Side-chain requirements for a nanobody against a helical site on an ABC transporter

A protein surface that mixes small nonpolar side chains with charged ones poses a double problem. A binder must cover the hydrocarbon closely enough to exclude water, while supplying polar partners for any charge it buries. The target here, an ABC transporter or possibly one domain of it, presents such a surface: a largely helical patch of leucine, alanine and proline, interspersed with acidic and basic residues.

Target sequence: MSIALRDARVRYGPLEALHGVSLVAPGPGLTVLLGRNGSGRTTTLRALAGAVPLSAGALVWDGVDVTRLPAFERARRGLCLVPERRAVFGSLTVRENLELGAADLPAALEAYPQLAPLLARRAGTLSGGEQRVLALARALSARPRVVLVDEPAQGMSPPVAARTYALLGALDACVVIAEQRLPPGLRERAGRTTYVHELRRGAVVFSGEAAETTVRSGGPPGSSGGPPGCGPSGPGVDRTGRGPRHGRRPWPSG

The binder is a nanobody (VHH) of 118 residues, with the starting sequence: EVQLVESGGGVVQPGGSLRLSCAASGFTIGYYDMYWYRQAAGIERELIATITGYGIIDYVDSVKGRFTISRDNSENTMYLQMNSLRAEDTGLYYCARSSPLFPGKKYWGQGTLVTVSS

Computed backbone of the complex, before any changes:
Amino acid sequence: MSIALRDARVRYGPLEALHGVSLVAPGPGLTVLLGRNGSGRTTTLRALAGAVPLSAGALVWDGVDVTRLPAFERARRGLCLVPERRAVFGSLTVRENLELGAADLPAALEAYPQLAPLLARRAGTLSGGEQRVLALARALSARPRVVLVDEPAQGMSPPVAARTYALLGALDACVVIAEQRLPPGLRERAGRTTYVHELRRGAVVFSGEAAETTVRSGGPPGSSGGPPGCGPSGPGVDRTGRGPRHGRRPWPSG
Amino acid sequence: EVQLVESGGGVVQPGGSLRLSCAASGFTIGYYDMYWYRQAAGIERELIATITGYGIIDYVDSVKGRFTISRDNSENTMYLQMNSLRAEDTGLYYCARSSPLFPGKKYWGQGTLVTVSS
Repeated sequence: MSIALRDARVRYGPLEALHGVSLVAPGPGLTVLLGRNGSGRTTTLRALAGAVPLSAGALVWDGVDVTRLPAFERARRGLCLVPERRAVFGSLTVRENLELGAADLPAALEAYPQLAPLLARRAGTLSGGEQRVLALARALSARPRVVLVDEPAQGMSPPVAARTYALLGALDACVVIAEQRLPPGLRERAGRTTYVHELRRGAVVFSGEAAETTVRSGGPPGSSGGPPGCGPSGPGVDRTGRGPRHGRRPWPSG
Repeated sequence: EVQLVESGGGVVQPGGSLRLSCAASGFTIGYYDMYWYRQAAGIERELIATITGYGIIDYVDSVKGRFTISRDNSENTMYLQMNSLRAEDTGLYYCARSSPLFPGKKYWGQGTLVTVSS
């Protein structure tokens, strides 16, 4: 299982945002798009999801060219994009968000139990971190085949962020996340390989395993093109089975 | 974090009764399928009772009519009432929870020992 871009170009009017991007995200497994703001990470995720068209190049999913497949059809085939913003239905309750479409309330609460006391709240009243948790809970509970997440831990406390990366690394799915820095623990996870594509100014400048990346600890002078990092990394959470079978029925009152 | 803690095991004569408890923390039991398993020495764990998130109950034939699974959502606790105990009911009893997010995975308690001695 994999999803890939081949020489992908994306334009926003006169601006070319991706300059022939080639990358592979194998699955099941975790791939990290590393780069600063403006490097092309968000555009890459949107291109994979079909939220923006390629101006050139191709998109291949499980060996099939899906370059022209509309975003809604990719979603029906099990692709889920969790964008950085507007990832929840703010006028609906938390419960309603978790019962839409393929989402599954018990799986969402398994992922993030802290949502249980919030079920009756309108999603728009949640903090930014709580909305991020809701967005991820909704997406993961649907057990997608491909998960694309833009800055998954934004607004989260460190324990919730750590849980989020553990969940993403444990999914039986092709997971692609966008980050500015390699999250702690993803370099040196046991049992699973984490893949990295570093983006700079709309182009891939490094592709490899997270264990082979160079981590800059604050980048003093002479660090341009610095040597490769140290220490292998991989997912630390074991693979799990299939998704939940119980529907979105109300629970009996206790 | 998900935790399951069994209690209520002990030594009982054949024909006696015990009530096992499974106290859950980190989740609401009413949302999930819950199970009782038992393990005799040198034998694999055996599923003996199920209660689903929708309240559907099932038992293995060897315990039907003698064991009753139930739950109390206000106490977040599942129970196994065991009556008419037999020597072959001796073993380590575990509660377990389904994982809808990771099918095939279960969350386990540490177990509570039931000894039926004659």

Residues are numbered sequentially along each chain, without an antibody numbering scheme. Every structure and outcome described here is computed, and none rests on a binding measurement. Each design is made from the best one so far, called the parent, and is compared with it.

1. Pro100Val/Phe102Ile, in CDR3, is predicted to bind far worse than the starting design. In the parent, Pro100 rests against target Pro106 and Ala107, while Phe102 covers target Leu167, Ala170 and Leu171. The variant cannot be placed reliably on the target. Losing proline's backbone restraint or phenylalanine's broad nonpolar face could account for this, but the paired substitution does not separate the two.

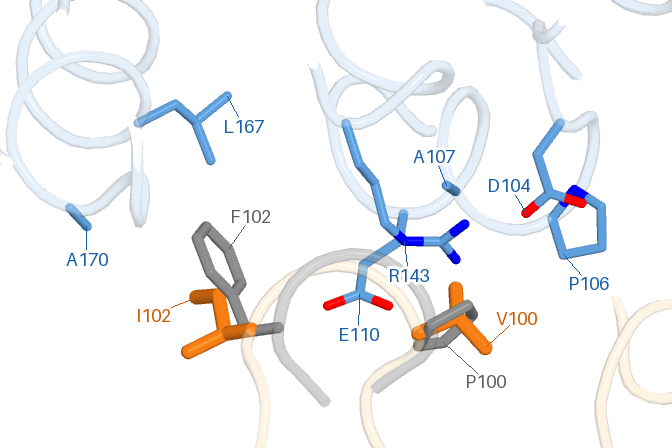
Pro100Val/Phe102Ile, with old side chains in gray, new ones in orange and target residues in blue, including Pro106, Ala107, Leu167 and Ala170. Throughout, dashed lines are the polar contacts of just the one model drawn; the text counts only contacts that most of the models share.

2. Pro100Trp/Pro103Leu is strongly disfavored by the calculation. The parent's CDR3 prolines meet target Pro106 and Ala107 from position 100, and target Arg143 from position 103. Their replacement leaves no dependable binding mode, perhaps because the loop becomes both bulkier and more flexible.

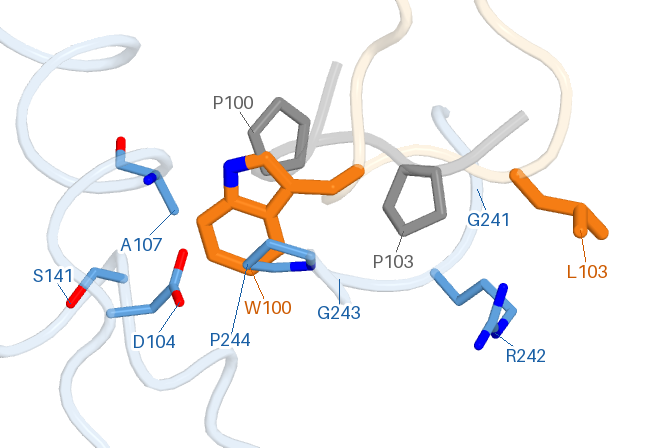
Pro100Trp/Pro103Leu superimposed on the parent's pose, with target residues including Asp104, Ala107 and Ser141.

3. With Leu101Tyr, the nanobody is predicted to bind far worse. Leu101 of CDR3 sits among target Ala107, Glu110, Ala111 and Leu140, and its backbone forms a hydrogen bond to that glutamate. The tyrosine variant has no well-defined placement. A long, rigid ring ending in a hydroxyl probably fits poorly in a mostly nonpolar recess that accommodates leucine.

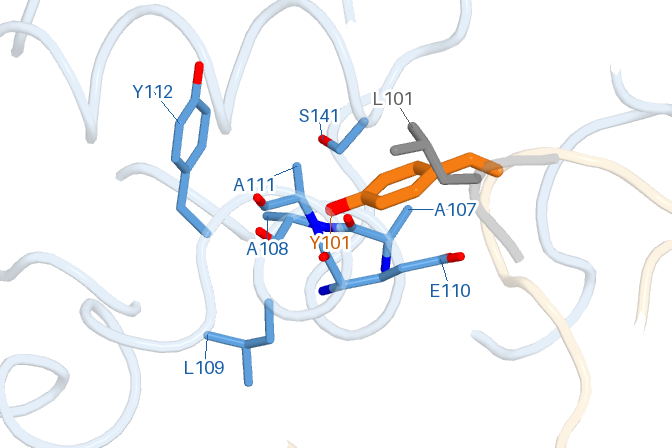
Leu101Tyr overlaid on the parent's pose, with target residues including Ala107, Glu110, Ala111 and Ser141.

4. The calculation disfavors Gly30Met/Ser99Lys. Gly30 in CDR1 has no persistent target contact, whereas Ser99 in CDR3 forms a hydrogen bond to target Glu110. Lysine might seem a natural partner for that carboxylate, yet no reliable complex emerges. It may be too long for the space serine occupies, although an effect of the methionine cannot be excluded.

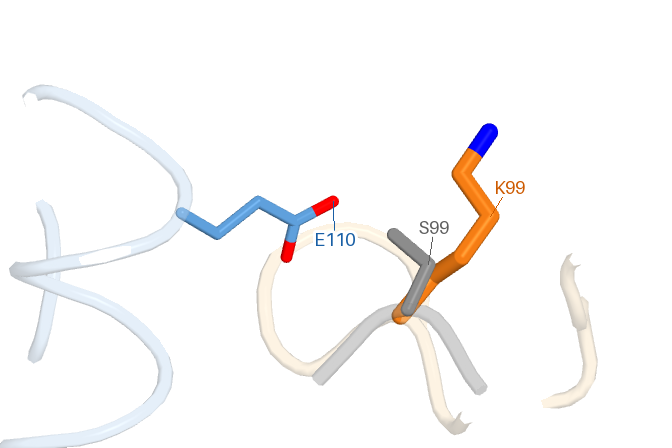
The Ser99Lys substitution beside target Glu110.

5. Ser99His is predicted to bind far worse than the parent, which is still the starting design. The hydroxyl that bonds to target Glu110 is removed, and the variant's position on the target becomes uncertain. Since histidine can also donate a hydrogen bond, the result suggests that the size and geometry of the donor matter here.

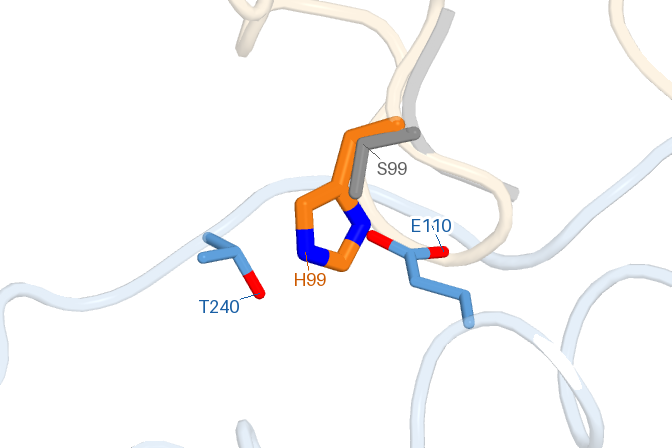
Ser99His superimposed on the parent's pose, with target Glu110 and Thr240.

6. Tyr32Phe/Gly53Arg is predicted to bind better and becomes the parent. Tyr32 in CDR1 lies against target Pro106 and forms hydrogen bonds to the target backbone at Pro106 and Glu110. Phe32 gives up those bonds but lays its ring across target Pro106, Leu109 and Glu110. In CDR2, Arg53 reaches target Pro106, where glycine has no lasting contact. The binder shifts, and its Tyr31 gains contact with target Leu119. Broader packing plausibly outweighs the lost hydrogen bonds, though neither substitution can be credited alone.

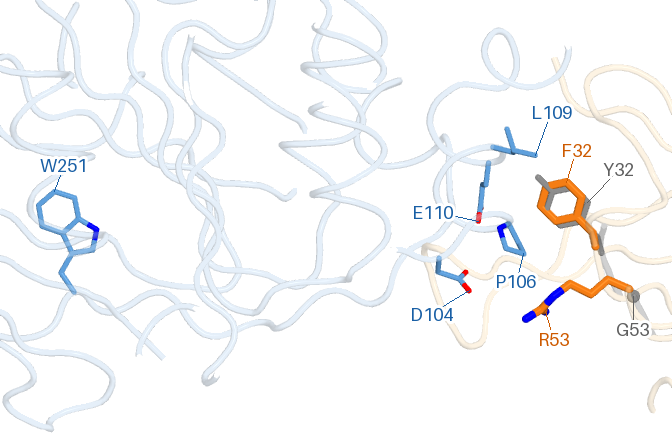
Tyr32Phe/Gly53Arg with target Asp104, Pro106, Leu109, Glu110 and Trp251.

7. Leu101Val/Lys105Glu, in CDR3, is heavily disfavored by the calculation. In this parent Leu101 contacts target Ala107, Glu110 and Ala111, while Lys105 has no stable partner on the target. The variant finds no convincing placement. Valine may be too short to fill leucine's place, and the charge reversal may be unwelcome in a loop that engages a glutamate.

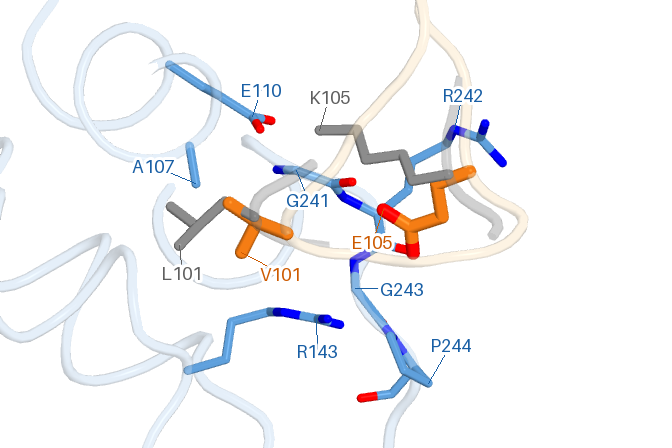
Leu101Val/Lys105Glu overlaid on the parent's pose, with target residues including Ala107, Glu110 and Arg143.

8. Pro100Val/Lys105Leu is predicted to bind worse. Val100 keeps proline's contact with target Ala107 and adds backbone hydrogen bonds to target Glu110 and Arg143, but it loses target Pro106. Position 105 has no steady contact as either lysine or leucine. The new bonds apparently fail to offset the cost, which may lie in lost packing or in an indirect effect of Leu105.

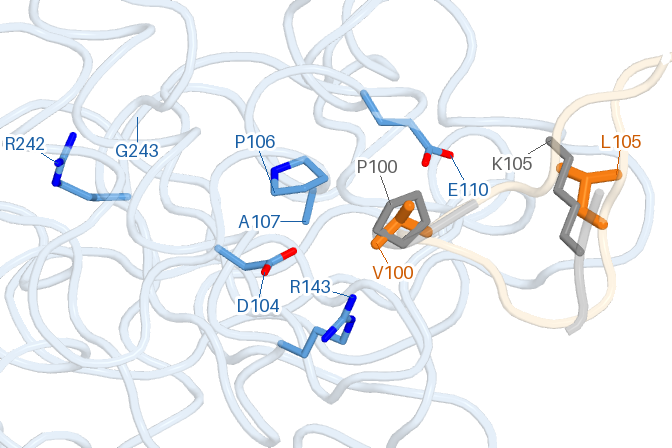
Pro100Val/Lys105Leu with target residues including Pro106, Ala107, Glu110 and Arg143.

9. Pro100Arg/Lys106Trp is favored by the calculation, and both CDR3 substitutions are carried forward. Arg100 preserves proline's contacts with target Pro106 and Ala107, adding a salt bridge to target Asp104 and a backbone hydrogen bond to target Glu110. The binder moves, and its Arg97 now lies against that glutamate. Neither lysine nor tryptophan at 106 engages the target consistently. The salt bridge is a tempting explanation, but this pair does not isolate it.

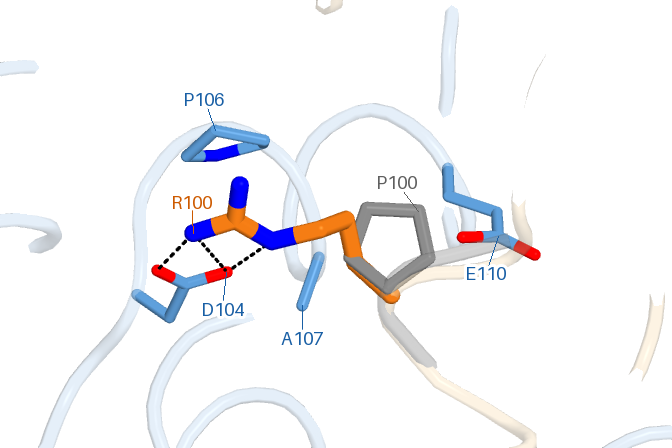
The Pro100Arg substitution with target Asp104, Pro106, Ala107 and Glu110.

10. The reversion Arg100Pro is predicted to bind about as well as the parent, which keeps its arginine. In a shifted pose, proline still meets target Pro106 and Ala107 but lacks the salt bridge and the backbone hydrogen bond. Those polar interactions therefore seem to offer little net advantage over proline. By inference, Trp106 may contribute to the gain in design 9, although the contacts do not explain how.

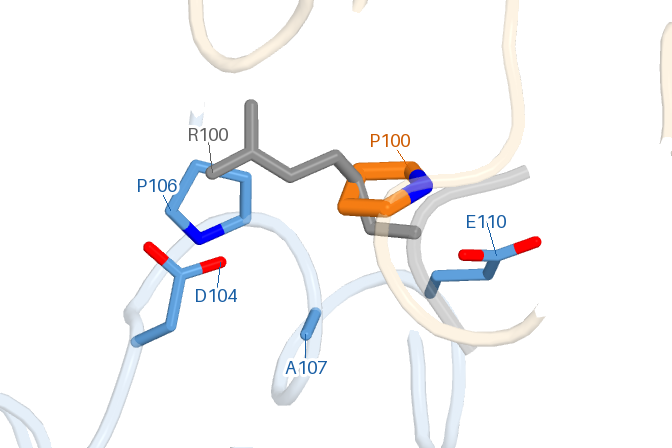
Arg100Pro, with the parent laid onto the new pose, beside target Asp104, Pro106, Ala107 and Glu110.

11. Pro103Lys leaves predicted binding essentially unchanged and is not adopted. Pro103 leans on target Arg143, whereas lysine only grazes it as the binder repositions. Close contact at this point of CDR3 appears dispensable, even when the replacement carries the same charge as the arginine.

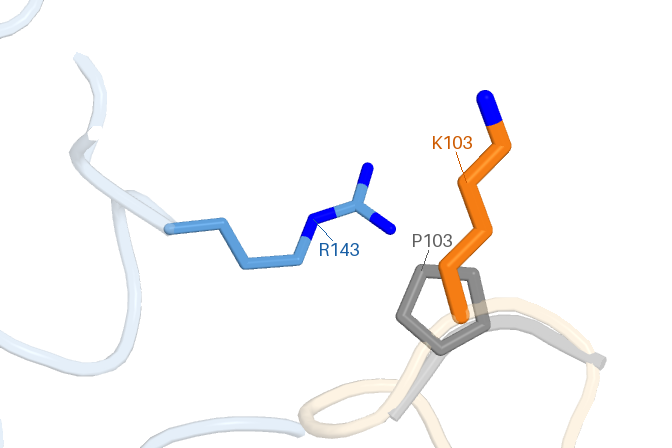
Pro103Lys beside target Arg143.

12. Tyr31Ser is predicted to bind far worse. This CDR1 tyrosine spreads over target Leu109, Ala116 and Leu119, while serine makes only glancing contact with target Pro106 and Leu109. Both side chains carry a hydroxyl, so the likely loss is the aromatic ring and its cover of a hydrophobic patch.

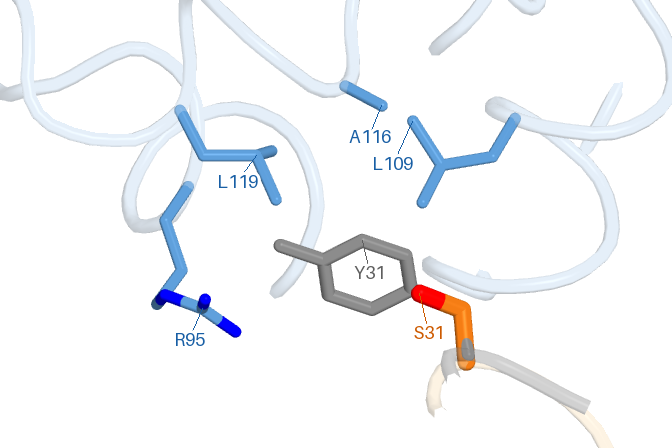
Tyr31Ser with target Arg95, Leu109, Ala116 and Leu119.

13. The calculation neither favors nor disfavors Gly26Leu, and the parent stands. Although the pose changes, both glycine and leucine merely brush target Pro113. This CDR1 position seems too peripheral for added hydrocarbon to be usefully buried.

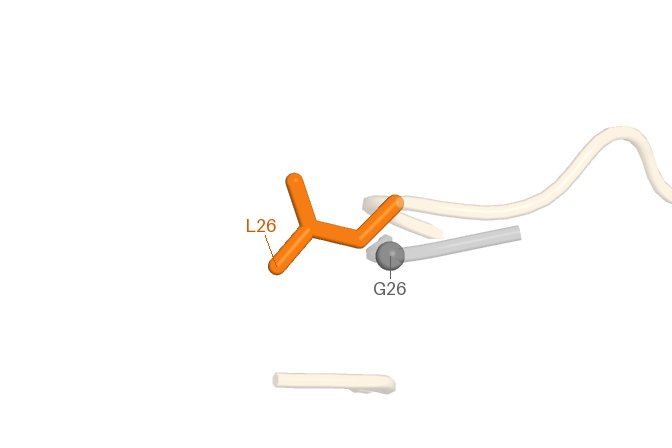
Gly26Leu, with no target residue near enough to be drawn.

14. Ser99Phe/Leu101Asp is strongly disfavored by the calculation. Phenylalanine cannot supply serine's hydrogen bond to target Glu110. Aspartate would put a negative charge next to that glutamate, where leucine otherwise fits against target Ala107, Ala111 and Leu140. No trustworthy complex is obtained, and either substitution could plausibly be responsible.

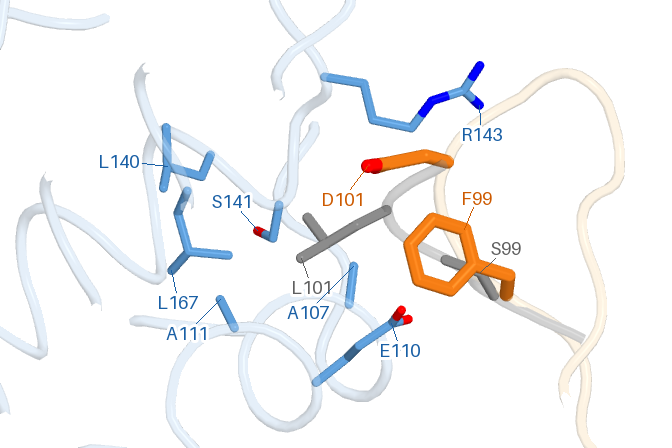
Ser99Phe/Leu101Asp superimposed on the parent's pose, with target residues including Ala107, Glu110, Ala111 and Leu140.

15. With Arg53Gly/Leu101Ile, the nanobody is predicted to bind worse. Gly53 gives up arginine's contact with target Pro106. Ile101 still meets target Ala107, Glu110 and Ala111, but loses target Leu140 and the backbone hydrogen bond to the glutamate. The binder also shifts, and its Pro103 leaves target Arg143. Branching next to the backbone may suit position 101 poorly, although the removal of Arg53 could also explain the decline.

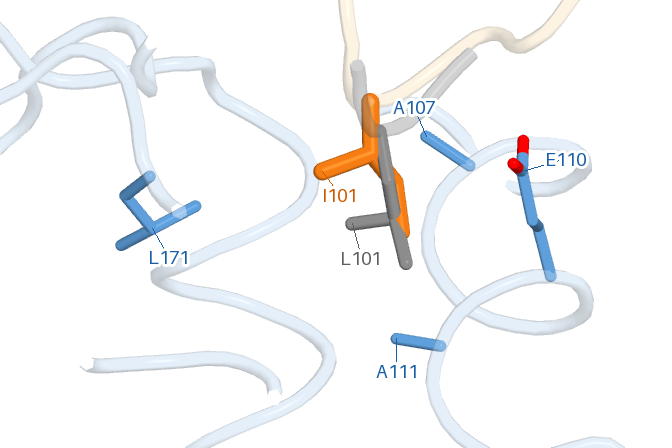
The Leu101Ile substitution, with the parent laid onto the new pose, beside target Ala107, Glu110, Ala111 and Leu171.

16. Gly30Glu is predicted to bind better and is retained. Neither glycine nor glutamate at this CDR1 position holds a consistent contact with the target, so the contacts do not explain the gain. Replacing glycine might restrain the loop that presents Tyr31 and Phe32, or the charge might act at a distance, but both ideas are conjecture.

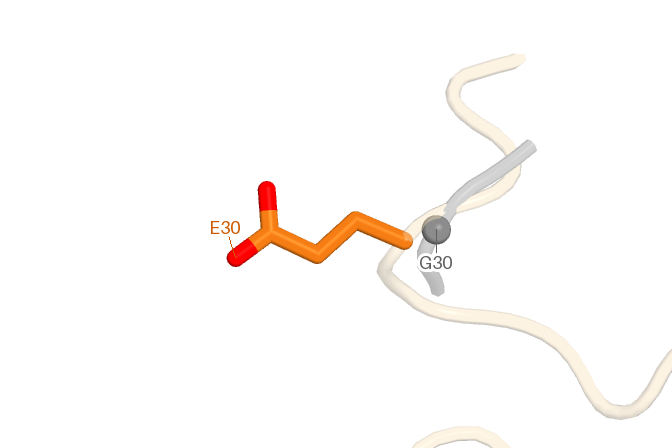
Gly30Glu, with no target residue close enough to appear.

The best design overall is design 16, which carries Gly30Glu/Tyr32Phe/Gly53Arg/Pro100Arg/Lys106Trp. It is predicted to bind far better than the starting design, and its interface is modelled with moderate confidence.

Final sequence: EVQLVESGGGVVQPGGSLRLSCAASGFTIEYFDMYWYRQAAGIERELIATITRYGIIDYVDSVKGRFTISRDNSENTMYLQMNSLRAEDTGLYYCARSSRLFPGKWYWGQGTLVTVSS

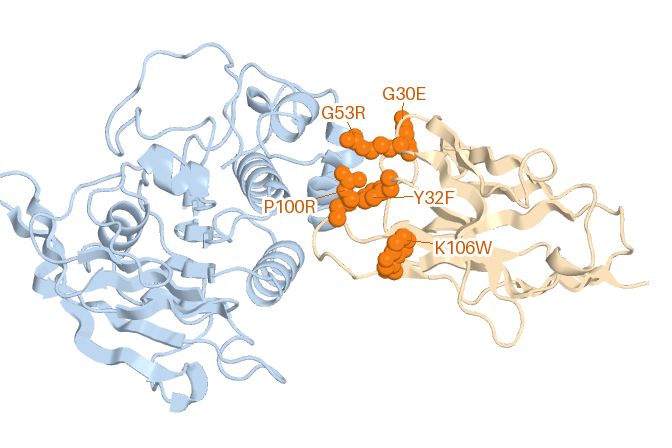
The whole final complex, with the target in pale blue, the binder in pale orange and the side chains that differ from the start as orange spheres.

The predictions favor a binder that gives target Glu110 polar partners while covering the nonpolar surface around it. CDR3 supplies those partners through a salt bridge from Arg97 and hydrogen bonds from Ser99, Tyr107 and the backbone at positions 100 and 101. A small hydrogen-bond donor is preferred at binder position 99, and leucine at 101, where it reaches target Leu140. Aromatic rings provide much of the cover: Tyr31 over target Leu109, Ala116 and Leu119, Phe32 over target Pro106 and Leu109, and Phe102 over target Ala170 and Leu171. Of these rings, only Tyr31 is tested on its own.

Elsewhere the calculation allows more latitude. Binder position 100 accepts proline or arginine, both of which contact target Pro106 and Ala107, and positions 26 and 103 tolerate leucine and lysine respectively. Arg53 is favored together with Phe32, while Glu30 and possibly Trp106 help without steady target contact. What the predictions disfavor is removing the ring at 31, placing a bulky side chain at 99, or exchanging Leu101 for an aromatic residue. Charged or β-branched residues at 101 also appear best avoided, though that evidence comes from paired substitutions.